# A helical minibinder on a helix-turn-helix protein

The surface in front of us belongs to a helix-turn-helix domain-containing protein from Alphaproteobacteria. Our 72-residue binder covers its N-terminus, leucine-rich helical faces and a neighbouring loop, with charged side chains around the edge.

The target: MTLRSNLMTALRHEVKRWNVTQAEAAARLGISQPRLNKLVKGRFNEFRLDTLAELASKAGLTLRMTIAAPKPPPKKKRAAEKTPVAA

The starting binder: SFEERANAITQRYVHMFLNVKRAAREAIASGFDAREVERLARQIGDRLEEEGDRELKELAEEEARRRAAENQ

Predicted complex (target, then binder):
Amino acid sequence: MTLRSNLMTALRHEVKRWNVTQAEAAARLGISQPRLNKLVKGRFNEFRLDTLAELASKAGLTLRMTIAAPKPPPKKKRAAEKTPVAA
Amino acid sequence: SFEERANAITQRYVHMFLNVKRAAREAIASGFDAREVERLARQIGDRLEEEGDRELKELAEEEARRRAAENQ
């Protein structure tokens, strides 16, 4: 697990959520379609981290991922066995 | 949770990375030598990546130990 792989996973999920063509996704991110194809395929080693960080910023991920979680919820009475991993 | 912690680490380093890039652009705009500023920014960025990957590795090892204990 690396910063590049985590950031690539988040970018891939966001692009899928857009539910648009690869041409439109590439336009939104300001990259070529071949480069978008590499991103969709999860080829994180073919991207520098600074590139991935800029793409995340253009996708709005850094704004959404900056969600303050300063309000800890009340005590969780959960059994940890089935705690969802996803936020 | 593991995923929340991993996301938090990634977010922190991404924000630091973007701050370094912004500071570099501001320095160049202020008249500092672009080649030297870009070299320093890349050097800092490489250190941030190494450090962040180390934190993620430590988190993954902690989670692997936790899951192994759960399966006993």

Every structure and outcome here is a model's prediction, plausible but never measured. Each step mutates the best design so far, which we call the reference.

## The charged edges and the N-terminus

Step 1. Once p.His15Gln and p.Lys21Arg enter the binder's first helix, predicted binding is neither tighter nor weaker. The pose shifts, Gln15 gives up histidine's contact with target Thr66, and Arg21 only grazes target Asp50 and Glu54, losing lysine's salt bridge to the latter. Neither old contact seems essential.

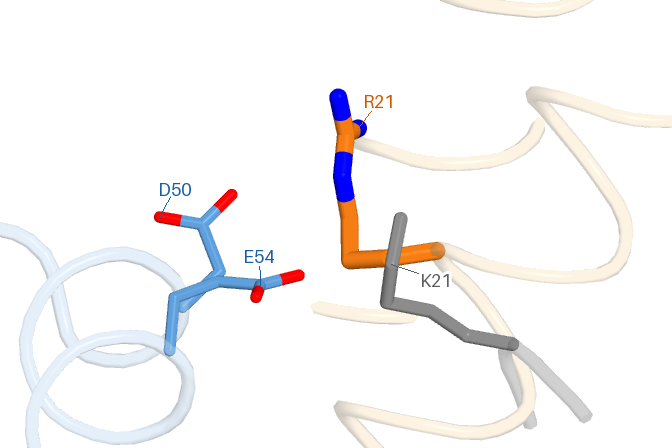
Here is p.Lys21Arg beside target Asp50 and Glu54, with the old side chain gray, the new one orange and target residues blue. Each close-up shows one of several predicted models, with close polar atoms joined by dashes; the text goes by what most predictions agree on, which may be fewer bonds.

Step 2. Per the model, p.Asp53Asn, in the second helix, probably leaves affinity unchanged. Despite a shifted pose, asparagine, like aspartate, rests on target Thr2 and hydrogen-bonds to the backbone of target Leu3. That bond apparently needs no charge.

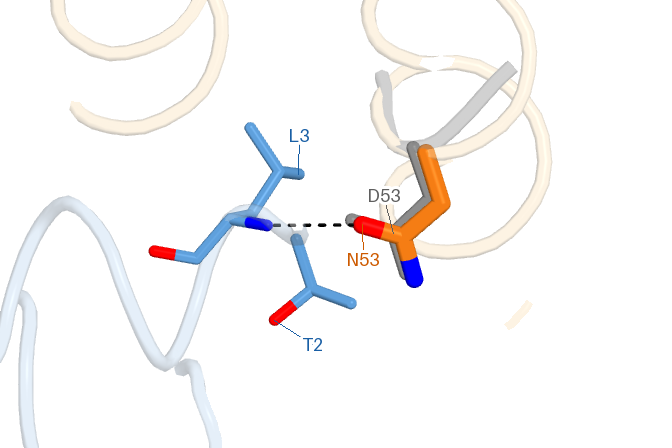
The p.Asp53Asn mutation appears with target Thr2 and Leu3.

Step 3. The variant with p.Glu49His and p.Leu56Ile performs worse than the reference in the model. In a shifted pose, His49 touches target Arg4 and Leu49 but lacks glutamate's salt bridge to the arginine. Ile56, branched nearer the backbone, keeps target Met1 and Thr2 but loses Leu3. Either loss could be responsible.

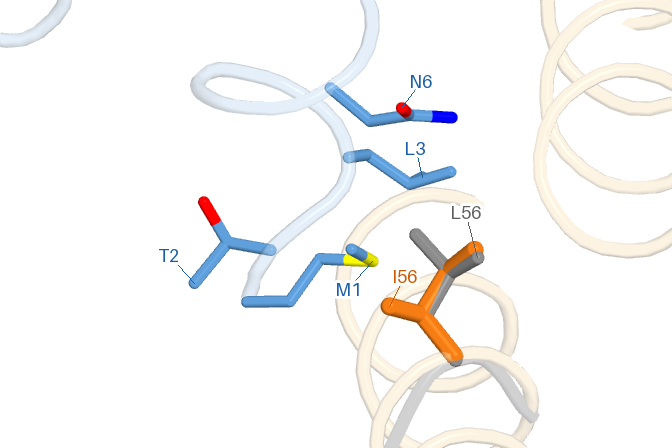
We see p.Leu56Ile near target Met1, Thr2, Leu3 and Asn6, with the old binder laid onto the new pose.

Step 4. With p.Glu49Tyr and p.Gly52Tyr, the binder is predicted to become much weaker. The model cannot place it reliably, so we have only the old contacts: Glu49 pairs with target Arg4, and Gly52 skims target Leu3. Lost charge or added bulk could explain the drop.

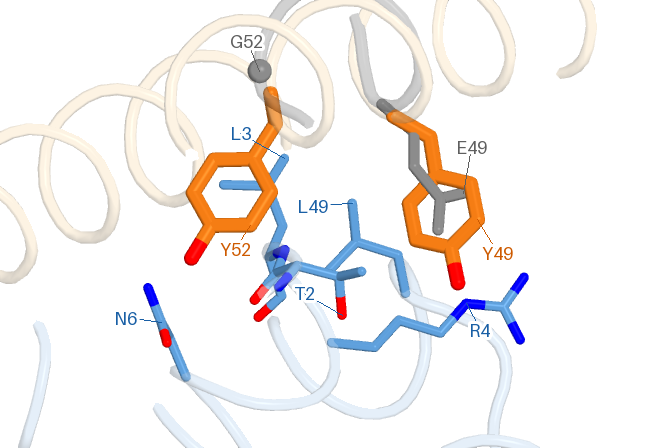
The p.Glu49Tyr and p.Gly52Tyr variant is laid onto the earlier pose, by target Thr2, Leu3, Arg4, Asn6 and Leu49.

## The middle of the binding face

Step 5. The model suggests that p.Gln11Phe, in the first helix, boosts affinity. Glutamine leans only on target Met65, whereas the ring also reaches Leu7, Ala10 and Leu61, plausibly covering a hydrophobic patch that the amide leaves unused. Binder Ala6 and Asn7 also gain hydrogen bonds to target Asn6. This becomes the reference.

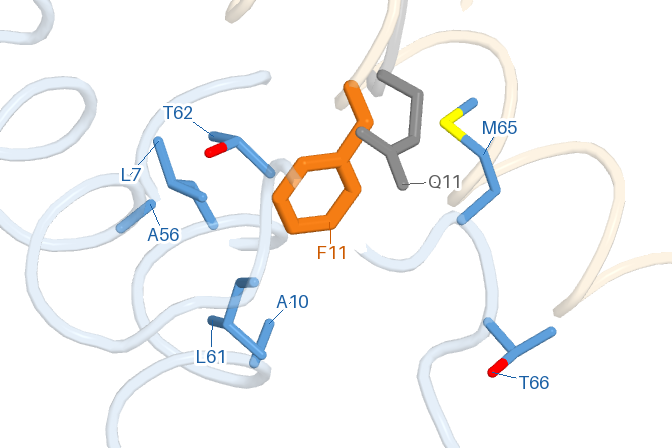
Target Leu7, Ala10, Ala56, Leu61, Thr62, Met65 and Thr66 surround p.Gln11Phe.

Step 6. The p.Asn7Met variant, changed one turn away, outperforms the reference in the prediction. Asparagine's hydrogen bond to target Asn6 goes, as does the one from binder Ala6, but methionine lies against target Asn6 and Met65. Flexible nonpolar packing seems worth more here, and we carry Met7 forward.

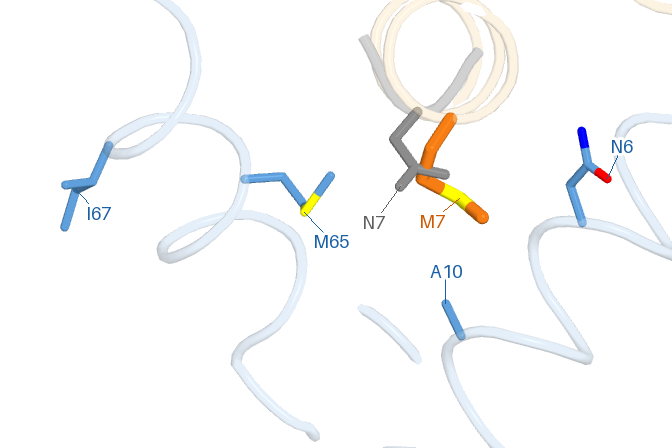
This view shows p.Asn7Met with target Asn6, Ala10, Met65 and Ile67.

Step 7. Once p.Gly52Tyr is introduced alone, modelled binding becomes far weaker. No dependable pose emerges. Glycine lets the second helix pass close to target Leu3, probably leaving no room for a ring. This mutation could be enough to account for step 4.

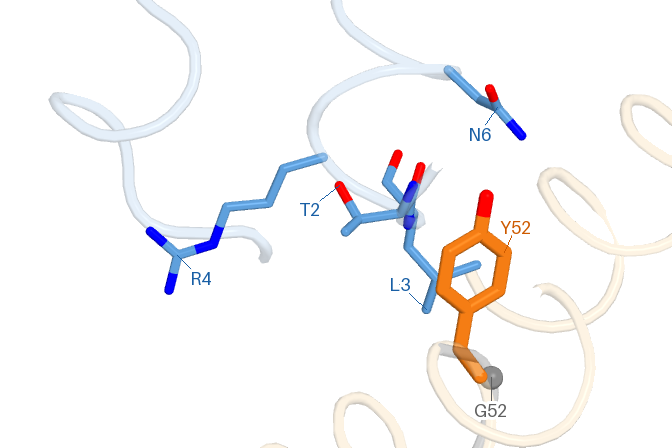
The p.Gly52Tyr variant is overlaid on the earlier pose, near target Thr2, Leu3, Arg4 and Asn6.

Step 8. Per the model, p.Phe11Tyr with p.Asp53Glu probably lowers affinity sharply. In the reference, Phe11 covers target Leu7, Ala10, Leu61, Thr62 and Met65; after the pose shifts, tyrosine retains only Met65. Glu53 preserves aspartate's contacts. Suspicion falls on a hydroxyl that suits a nonpolar patch poorly, though the pair prevents a firm attribution.

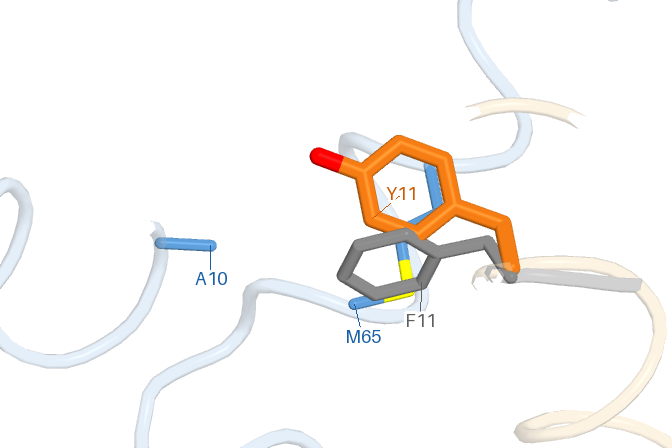
Here p.Phe11Tyr appears with target Ala10 and Met65, the old binder laid onto the new pose.

Step 9. The variant carrying p.Thr10Leu and p.Leu18Lys fares far worse than the reference in the model. Its placement is uncertain. In the reference, Thr10 nestles against target Leu3, Asn6 and Leu7 and hydrogen-bonds to the asparagine, while Leu18 lies on target Ala53, Glu54 and Thr62. Swapping a hydroxyl for bulk could hurt, as could putting charge into a packed position.

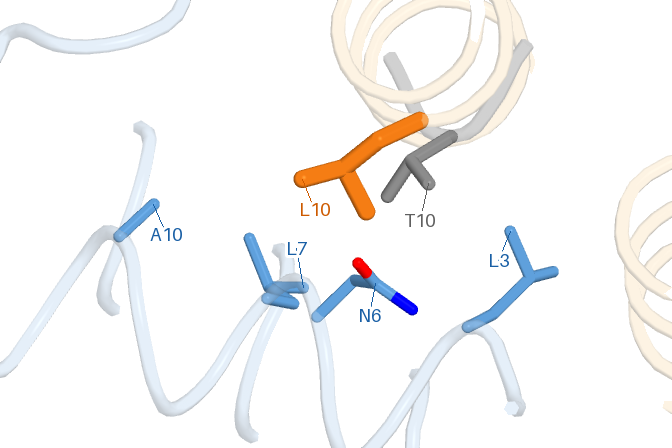
The p.Thr10Leu mutation is drawn among target Leu3, Asn6, Leu7 and Ala10.

Step 10. With p.Phe11Asn, the binder is expected to become weaker. The short amide only brushes target Met65, abandoning the rest of the ring's patch, and binder Met7 loses that same methionine. This single mutation supports the value of the ring's nonpolar reach.

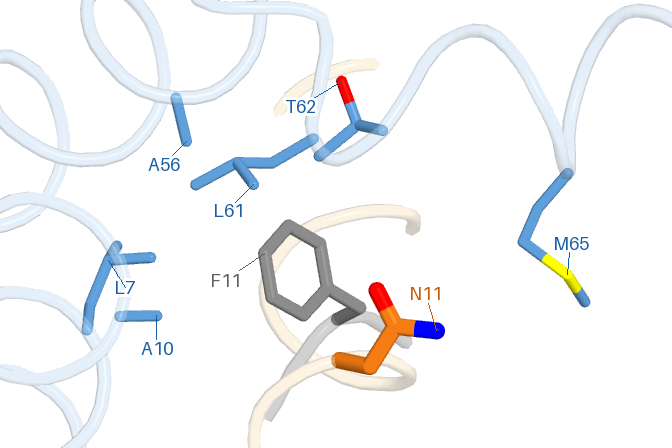
We see p.Phe11Asn facing target Leu7, Ala10, Ala56, Leu61, Thr62 and Met65.

## Around the target's Asp50 and Arg48

Step 11. Together, p.Phe17Asn and p.Asp53Asn probably raise affinity, the model says. Binder Phe17 lies on target Leu49 and Asp50; the smaller asparagine meets Asp50 and Ala53, and binder Lys21 now also packs against Asp50. Binder Asn53 keeps the old contacts. Given step 2, a polar residue beside the target's acid is the likelier cause, although Asn17 is not tested alone. Both mutations join the reference.

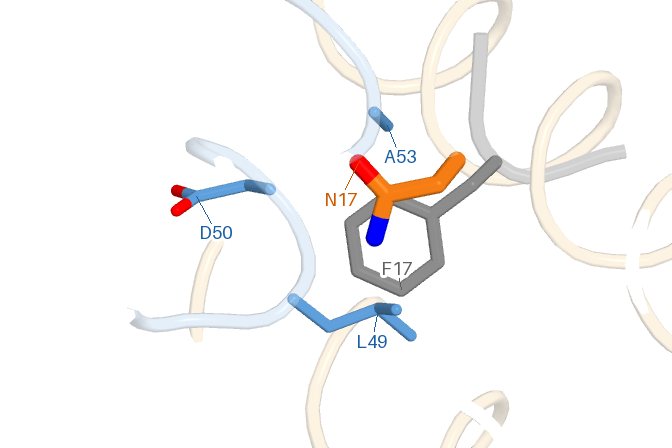
The p.Phe17Asn mutation sits beside target Leu49, Asp50 and Ala53.

Step 12. The variant with p.Lys21Gly and p.Asn53Asp is computed to perform on par with the reference. Glycine forfeits lysine's salt bridges to target Asp50 and Glu54, and binder Asn17 moves over to target Leu49. Binder Asp53 holds the same contacts as asparagine. The bridges may add little because water competes for them.

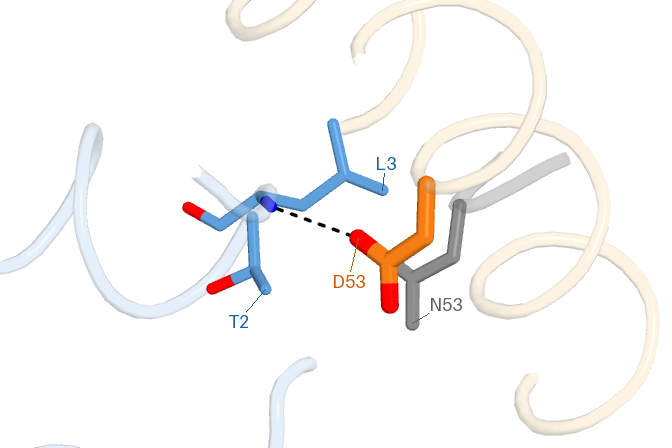
The reversal p.Asn53Asp is shown with target Thr2 and Leu3.

Step 13. Once p.Asp46Leu enters the second helix, predicted binding is about the same. The pose shifts and aspartate's salt bridge to target Arg48 disappears, while leucine finds no lasting partner. This charge pair, too, looks dispensable. We keep the reference.

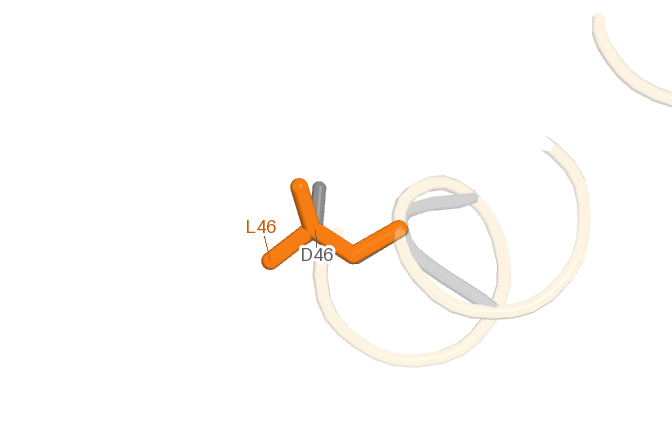
Here is p.Asp46Leu, with the old binder laid onto the new pose and no target residue near enough to draw.

## Along the binder's first helix

Step 14. Per the model, p.Met7Arg with p.Phe11Leu probably reduces affinity greatly. Arg7 trades methionine's contact with target Asn6 for Met65. Leu11 keeps target Thr62 and picks up Met65 and Thr66, but leaves Leu7, Ala10 and Leu61. Hydrophobicity alone may not suffice at position 11, though the new charge could also be to blame.

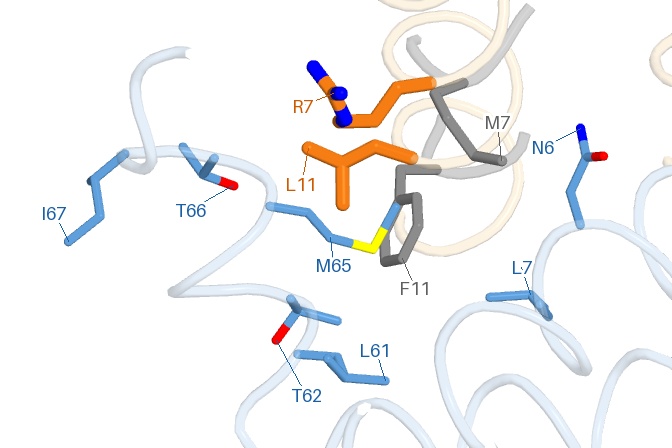
Both p.Met7Arg and p.Phe11Leu appear with target Asn6, Leu7, Leu61, Thr62, Met65, Thr66 and Ile67.

Step 15. The p.Lys21Arg variant matches the reference in predicted binding. Arginine stays positive but makes only glancing contact with target Asp50 and Glu54, where lysine forms salt bridges. As in steps 1 and 12, the position seems tolerant.

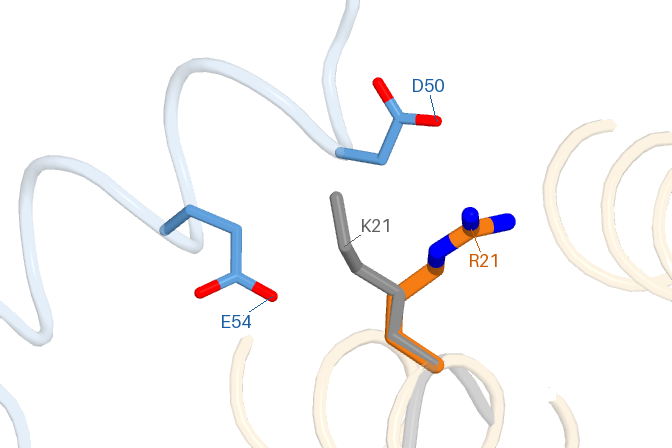
With the old binder laid onto the new pose, p.Lys21Arg is shown by target Asp50 and Glu54.

Step 16. With p.Phe11Asp, the binder becomes far weaker in the prediction. Aspartate touches only target Met65, leaving the ring's patch, and binder Met7, Thr10 and Asn17 each lose packing. A short, charged group is presumably a poor partner for the target's leucines.

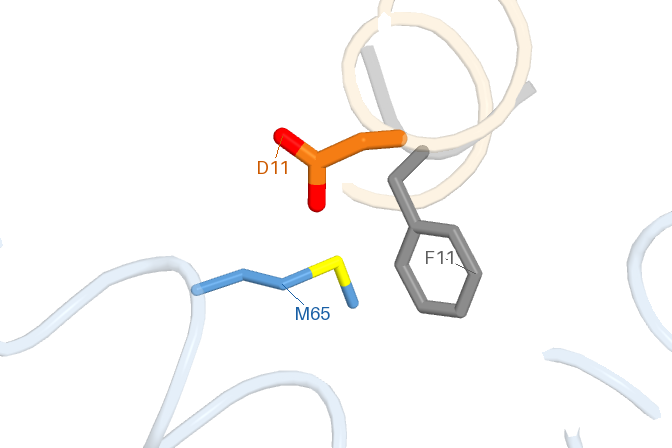
The p.Phe11Asp mutation is drawn with target Met65, the old binder laid onto the new pose.

Step 17. The model indicates that p.Phe2Tyr with p.Phe11Val cuts affinity steeply. Tyr2 still rests on target Met1, but Val11 reaches only target Met65, and binder Met7, Thr10 and Asn17 lose packing just as before. Valine's short reach is the likelier explanation, though it is not isolated.

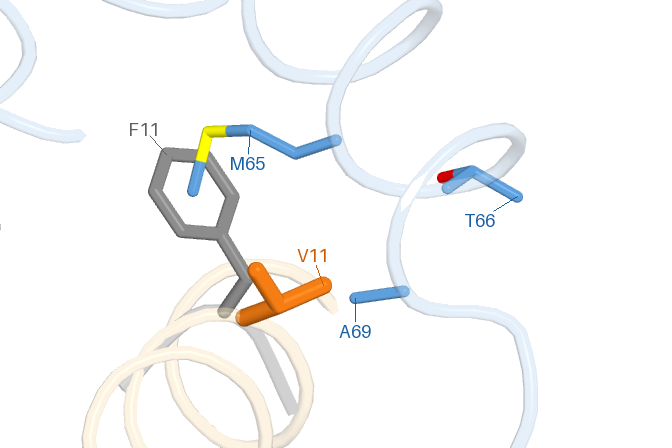
Here p.Phe11Val appears with target Met65, Thr66 and Ala69, the old binder laid onto the new pose.

## The whole interface

The best design comes from step 11 and carries p.Asn7Met, p.Gln11Phe, p.Phe17Asn and p.Asp53Asn. It is predicted to bind far better than the starting binder, with a confidently modelled interface.

Its sequence: SFEERAMAITFRYVHMNLNVKRAAREAIASGFDAREVERLARQIGDRLEEEGNRELKELAEEEARRRAAENQ

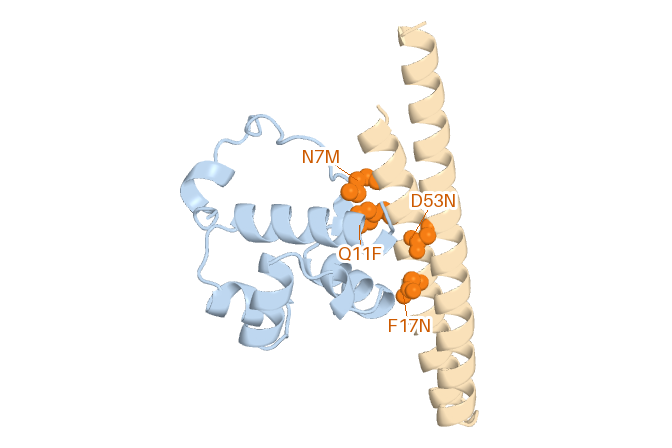
The final complex shows the target in pale blue, the binder in pale orange and the side chains changed from the start as orange spheres.

So what does this target want? Above all, the predictions favor phenylalanine at binder position 11, spanning target Leu7, Ala10, Leu61 and Thr62. Every variant that replaces it loses ground, although tyrosine, leucine and valine come only with a second mutation. They also favor flexible, nonpolar methionine at binder position 7, and probably a small polar residue at 17, beside target Asp50.

Binder Thr10, Leu18, Glu49 and Leu56 are safest kept, on evidence from paired mutations only. Binder position 53 keeps its hydrogen bond to the target's backbone with either aspartate or asparagine, and the salt bridges from binder positions 21 and 46 appear optional. What the predictions most clearly warn against is a short polar or acidic side chain at binder position 11, and a bulky ring in place of binder Gly52.